Substitutions in a minibinder against a bacterial MoaD/ThiS family protein

The target was a bacterial MoaD/ThiS family protein: MAIVHFSSELAQHTGGEQRVEIEALRVVDLVEALCERFPALRGHIDRMAVAIDDEVHGDPEFQRLADDSEIHFVPRLRGG

The starting binder had 82 residues: PSLRDFFSQEVFDLIKKRLGITEGDLDELGRKMMERIPESQFRLLREENSPREIARDLTRLIKWRFPRTLRRILRRHRRLHQ

Nothing here was measured experimentally; all structures and effects on binding are computational predictions.

The first design combined P38Y and R65F. The binder's loop residue P38 had rested against target D59, while R65, in helix 4, had hydrogen-bonded to the backbone of target D46 and M48 and formed a salt bridge with E61. With both substitutions, predicted binding came out far weaker than for the starting binder, which remained the incumbent. No reliable bound arrangement emerged. Phenylalanine cannot supply arginine's charge or hydrogen bonds, a plausible cause, though the tyrosine may have contributed.

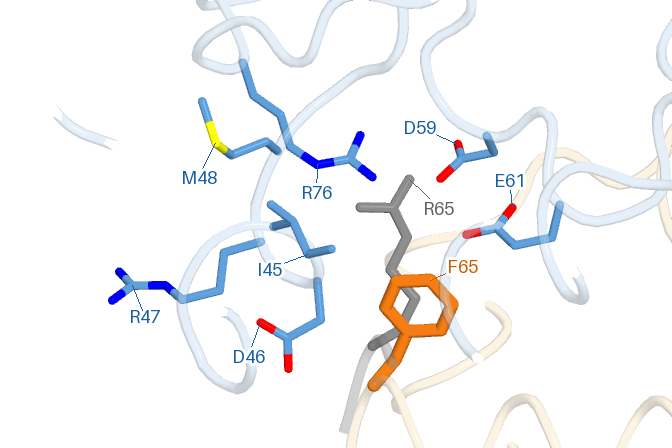
R65F among target residues including D46, M48 and E61, with the old side chain gray, the new one orange and the target's residues blue. Only one of the repeated predictions is pictured each time, with dashes for its possible hydrogen bonds; only those that persist from model to model count as bonds in the text.

Next came L44I and L61I. Binder L44, in helix 3, had touched target F62, and L61, in helix 4, had touched target V28, E61 and F62. This variant's predicted binding greatly underperformed the incumbent's, and its placement on the target was uncertain. Isoleucine is as hydrophobic as leucine but branches closer to the backbone, so shape or helix stability may have suffered at either position.

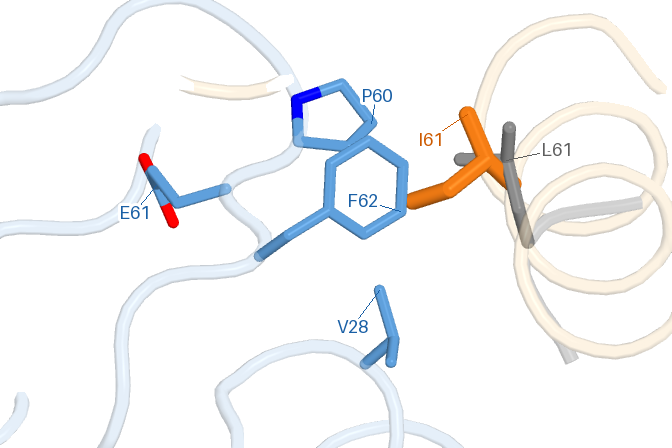
L61I with target V28, P60, E61 and F62.

L61R and R65K together altered the binder leucine beside target V28 and F62 and the arginine bonded to the target backbone. Carrying them, the modelled complex appeared far less stable than the incumbent, with no dependable binding geometry. Arginine at 61 would put a long, charged chain among nonpolar groups, and lysine at 65 keeps the charge but bridges backbone carbonyls less readily. Either could explain the loss.

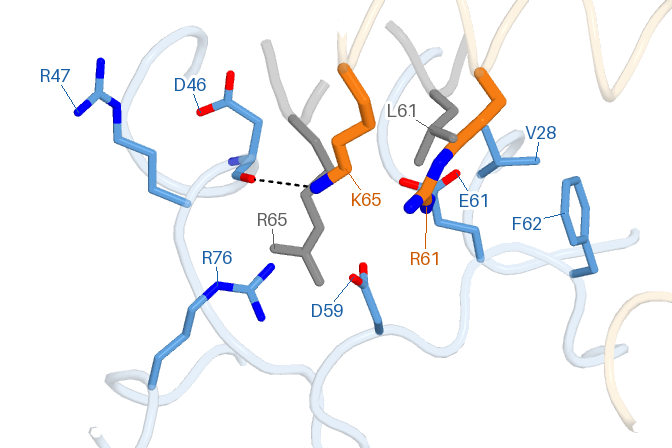
R65K and L61R with target residues including V28, D46, E61 and F62.

Another design paired R65N with P67H. Both original residues had met target D46, R65 through a hydrogen bond and P67, in helix 5, through close contact. The predictions suggested that the pair would render the binder far less potent at binding than the incumbent. Its position on the target was unresolved. Asparagine is short and neutral and probably could not reach all of arginine's partners, although replacing the rigid proline could also have mattered.

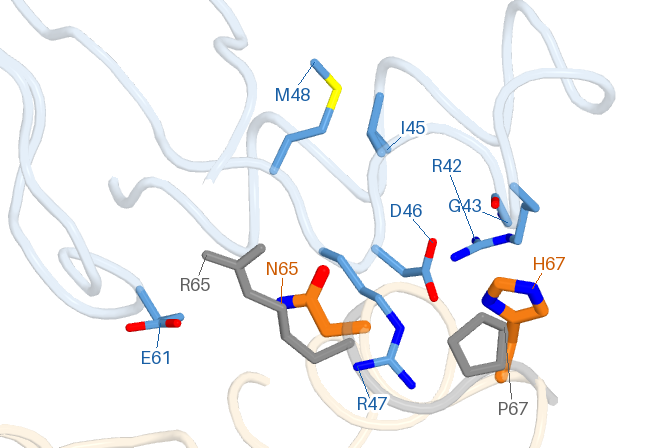
R65N and P67H, overlaid on the earlier design's pose, with target residues including D46, M48 and E61.

F42L changed a binder residue in helix 3 that had lain against target F62. With F42L, predicted binding came out weaker than for the incumbent. The leucine only grazed F62, and binder I37 lost contact with target E61. The larger aromatic side chain seemed necessary to reach the target's ring and perhaps to support the neighboring loop.

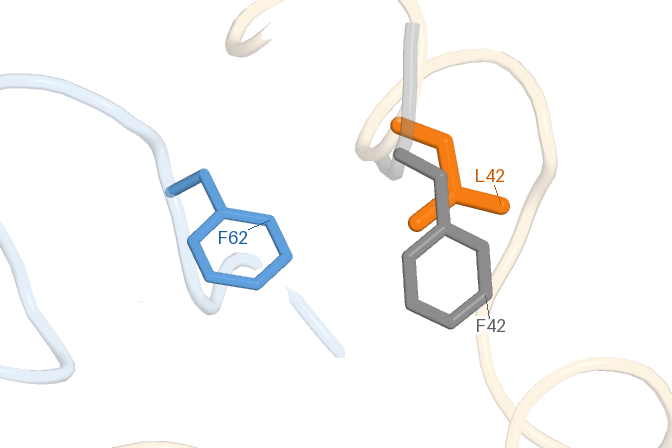
F42L beside target F62.

L61F was tested alone, at the binder position that had touched target V28, E61 and F62. The variant's computed binding underperformed the incumbent's by a wide margin, and no convincing complex formed. Since phenylalanine is also hydrophobic, the likely problem was a bulky ring in a confined space.

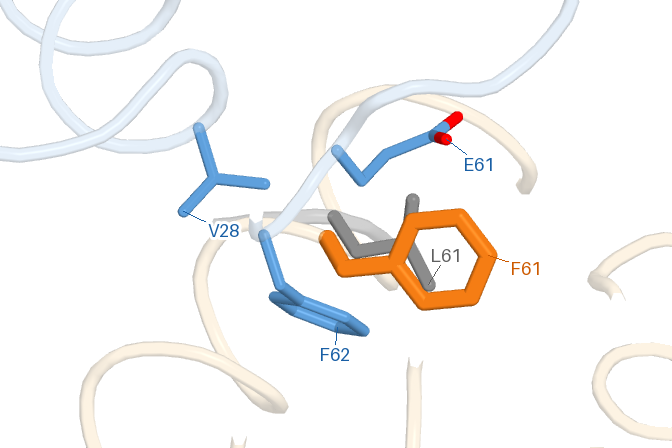
L61F with target V28, E61 and F62.

R60K changed a helix 4 residue that had contacted target V28 and E32 and formed a salt bridge with D29. Carrying R60K, the predicted complex appeared more stable than the incumbent, and this design took its place. Lysine kept the same partners, so the contacts did not explain the gain. Either residue suits this target helix, offering a nonpolar stem to the valine and a positive tip to the acids.

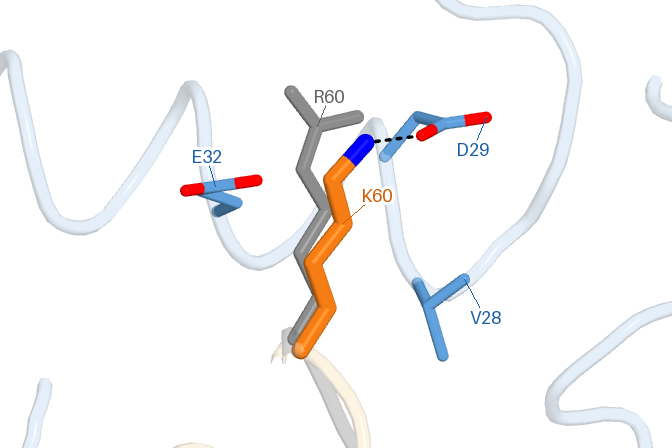
R60K with target V28, D29 and E32.

On the R60K background, Q41R replaced a helix 3 glutamine that had touched target P60 and hydrogen-bonded to the backbone of E61 and F62. Q41R was predicted to leave the binder about as potent at binding as the incumbent, and was not kept. The arginine made only glancing contact with target D59 and F62. Binder I37 lost target E61, and D57 and L58 lost F62, while K63 moved against the similarly charged target R42. Why these losses cost so little was unclear.

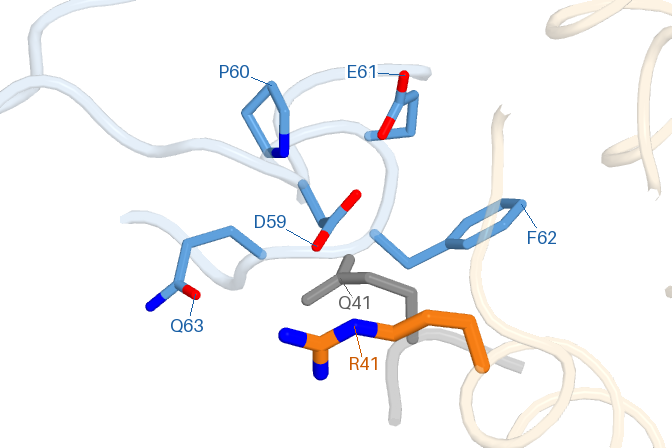
Q41R beside the target stretch from D59 to Q63.

D57Q altered a helix 4 aspartate that had formed a salt bridge with target R26 and touched V28 and F62, while lying near the negative D29. With D57Q, predicted binding came out about equal to the incumbent's, which stayed in place. Glutamine kept the V28 and F62 contacts but lost both the salt bridge and the repulsion, and binder R56 gained a bridge to D29. These electrostatic changes may have roughly cancelled.

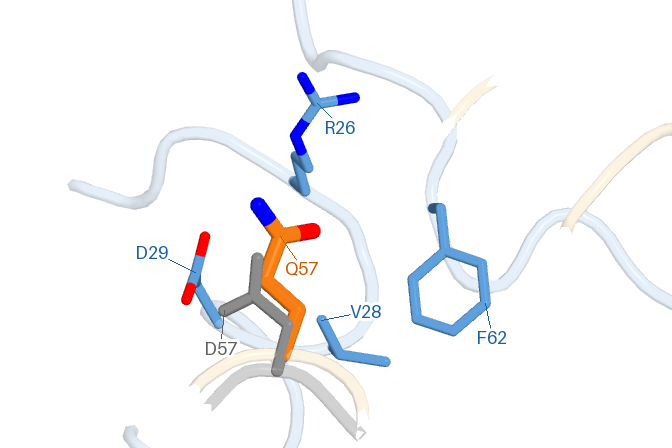
D57Q with target R26, V28, D29 and F62.

K63E reversed the charge of a helix 4 residue that had shared a backbone hydrogen bond with target R42. The variant's predicted binding underperformed the incumbent's. The hydrogen bond survived, but the new glutamate lay near target E32, and repulsion between the acids was the likely cost.

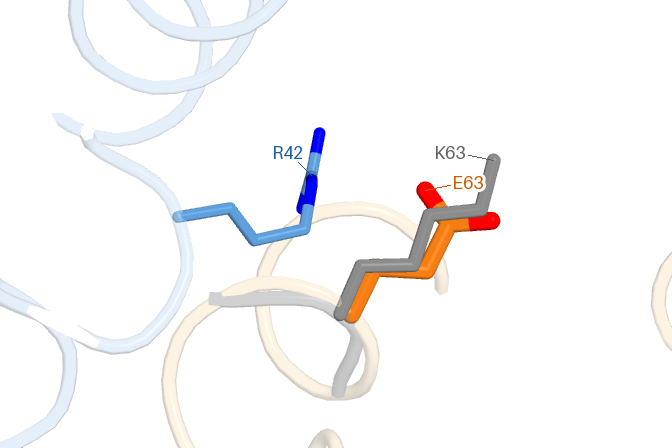
K63E beside target R42.

R36V replaced a helix 2 arginine that had formed a salt bridge with target D59 while sitting near the positive R76. Carrying R36V, the modelled complex appeared less stable than the incumbent. Valine only brushed D59, although binder L61 regained contact with target V28. The salt bridge was apparently worth more than relief from the nearby positive charge.

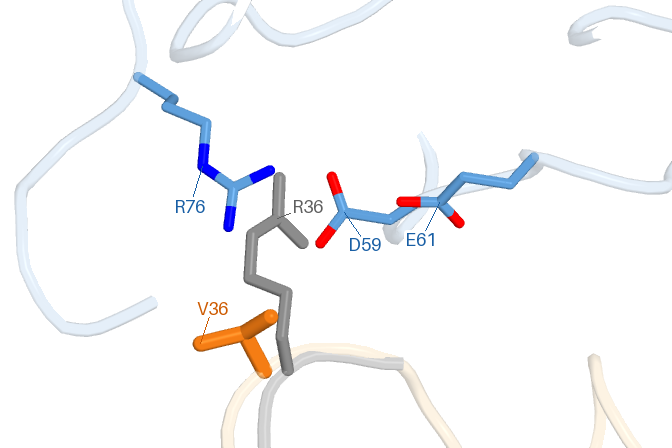
R36V with target D59, E61 and R76.

L61A shortened the binder leucine that, in the incumbent, touched target E61 and F62. The predictions indicated that L61A would render the binder more potent at binding, and it joined R60K in a new incumbent. Alanine still touched F62. Binder R65 added a hydrogen bond to the backbone of target G58 and closer contact with E61, and R36 settled against D59 as P38 drew away. A small side chain probably let the neighbors seat better, which also fitted the poor results of the designs with isoleucine, arginine or phenylalanine here.

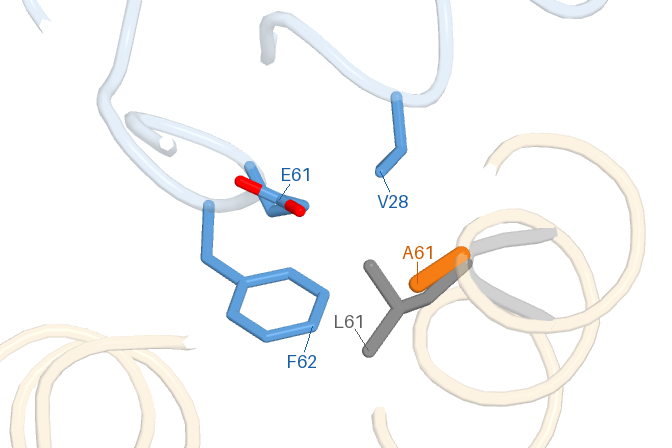
L61A with target V28, E61 and F62.

N49H and R65S followed. The binder's loop residue N49 had only skimmed target R26, whereas R65 now bonded to the backbone of target D46, M48 and G58 and formed salt bridges with D59 and E61. With this pair, predicted binding came out far weaker than for the incumbent, and no trustworthy placement was found. Serine is too short to span that network, making it the likelier cause, though the histidine was not tested alone.

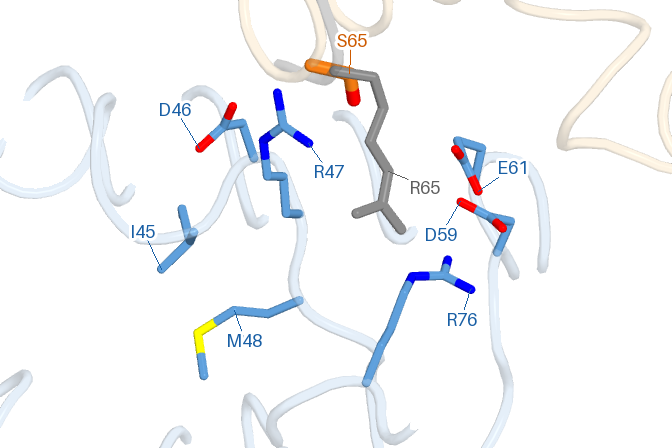
R65S, overlaid on the earlier design's pose, with target residues including D46, M48, D59 and E61.

P38D and L45E introduced acids where binder P38 had lightly touched target D59 and L45, in helix 3, had leaned against target F62. The variant's computed binding greatly underperformed the incumbent's. D38 had no persistent partner. E45 stayed against F62 and formed a salt bridge with target R26, and binder Q41 also met F62. A charge beside the aromatic ring may have cost more in lost hydration than the bridge repaid, but this design could not separate the substitutions.

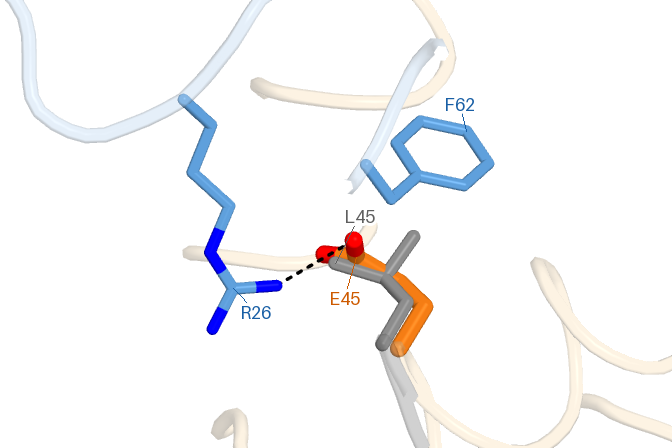
L45E with target R26 and F62.

P38D was then tested alone, removing the proline's faint contact with target D59. Carrying P38D, the predicted complex appeared about as stable as the incumbent, which was retained. The aspartate again found no lasting partner, and binder Q41 again met target F62. This pointed to L45E as the main liability in the preceding design, and to a need for hydrophobic character at binder position 45.

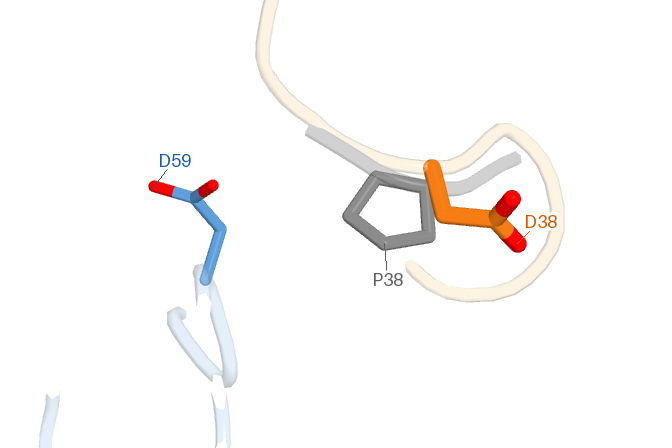
P38D near target D59.

The next design combined E39S and N49E. Binder E39, in helix 3, had made no consistent target contact, and N49 had sat at the edge of target R26. Together they were predicted to render the binder more potent at binding than the incumbent, and both were carried forward with R60K and L61A. S39 stayed clear of the target, while E49 formed a salt bridge with R26. Binder K60 added a bridge to target E32, and Q41 gained contact with F62. The pairing with R26 was an appealing explanation, but neither substitution was isolated.

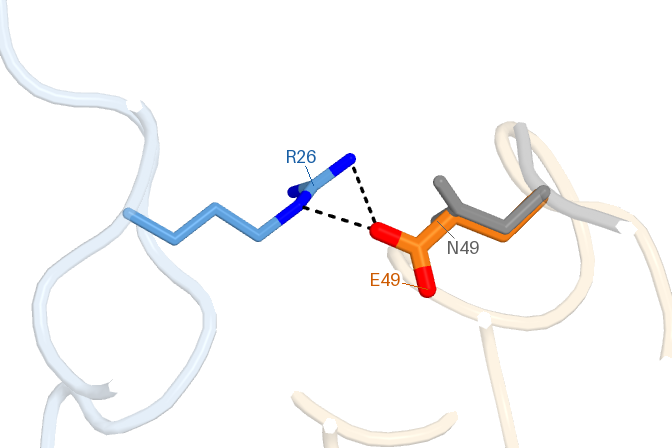
N49E beside target R26.

E48P and L58K replaced a helix 3 glutamate that had formed salt bridges with target R26 and R64, and a helix 4 leucine that had touched target F62. With them, predicted binding came out far weaker than for the incumbent, and the bound arrangement was uncertain. Proline removes the charge and can distort a helix, while lysine would bring a charge into the nonpolar cluster around F62. Either might have been enough.

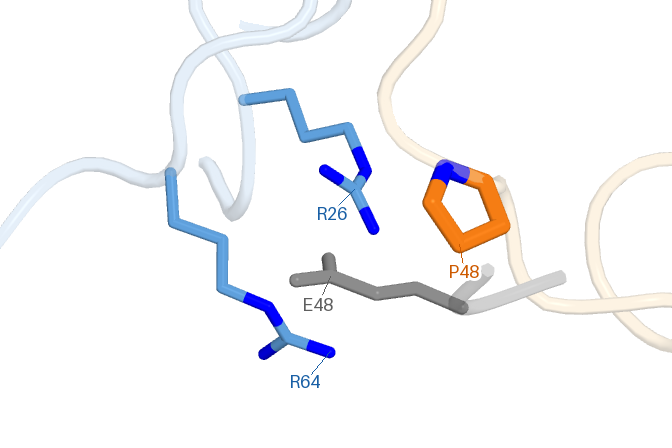
E48P, overlaid on the earlier design's pose, with target R26 and R64.

E49F replaced the binder's loop glutamate that had paired with target R26. The variant's predicted binding underperformed the incumbent's by a large margin. Phenylalanine lay against R26 but could not balance its charge, and binder E48 also lost its bridge to that arginine. A new bridge from binder K63 to target E32 did not compensate. The target's R26 seemed to prefer acidic partners to an aromatic surface.

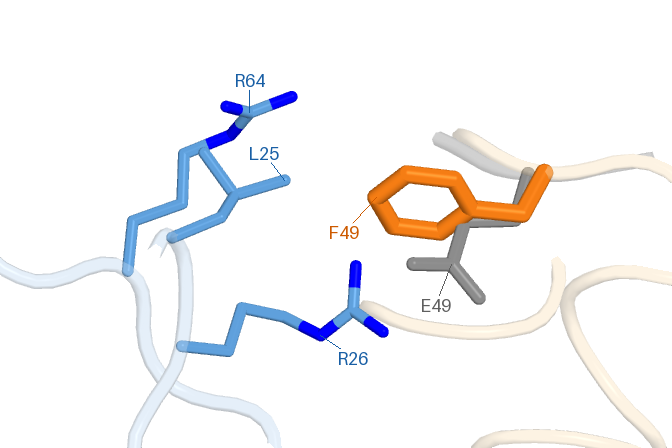
E49F with target L25, R26 and R64.

The best design overall carried E39S, N49E, R60K and L61A. It was predicted to bind far better than the starting binder, with a confidently modelled interface.

Its sequence was: PSLRDFFSQEVFDLIKKRLGITEGDLDELGRKMMERIPSSQFRLLREEESPREIARDLTKAIKWRFPRTLRRILRRHRRLHQ

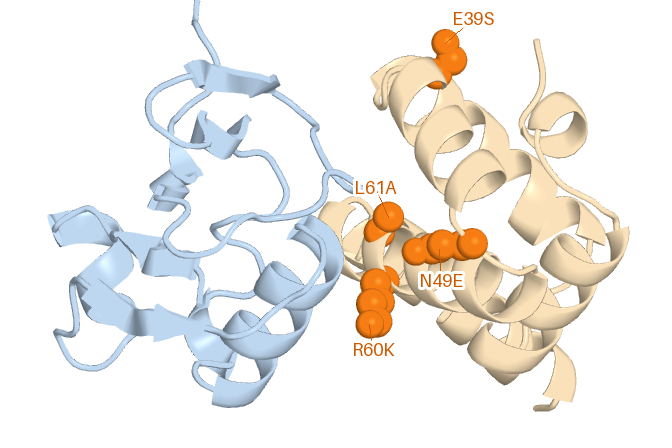
The whole final complex, with the target pale blue, the binder pale orange and the side chains that differ from the start as orange spheres.

The predictions favored a hydrophobic cluster around target F62, built from an aromatic residue at binder position 42, leucines at 45 and 58, and a small residue at 61. Binder W64 contacted target V27, V28, V31, I45, V50 and E61, but was never substituted, so its importance was inferred from contacts alone. Arginine at binder position 65 reached the target backbone at D46, M48 and G58 and the acids D59 and E61. Every design replacing it fared far worse, though each also carried another substitution.

Around this core, the predictions favored complementary charge: binder R36 facing target D59, K60 facing D29 and E32, and glutamates at 48 and 49 facing R26, with E48 also reaching R64. Binder positions 38, 41 and 57 tolerated aspartate, arginine and glutamine, respectively, without gain. The predictions argued against bulk at binder position 61, a buried charge beside target F62, an acid at binder position 63 near target E32, and trading the salt bridges at binder positions 36 and 49 for nonpolar contact.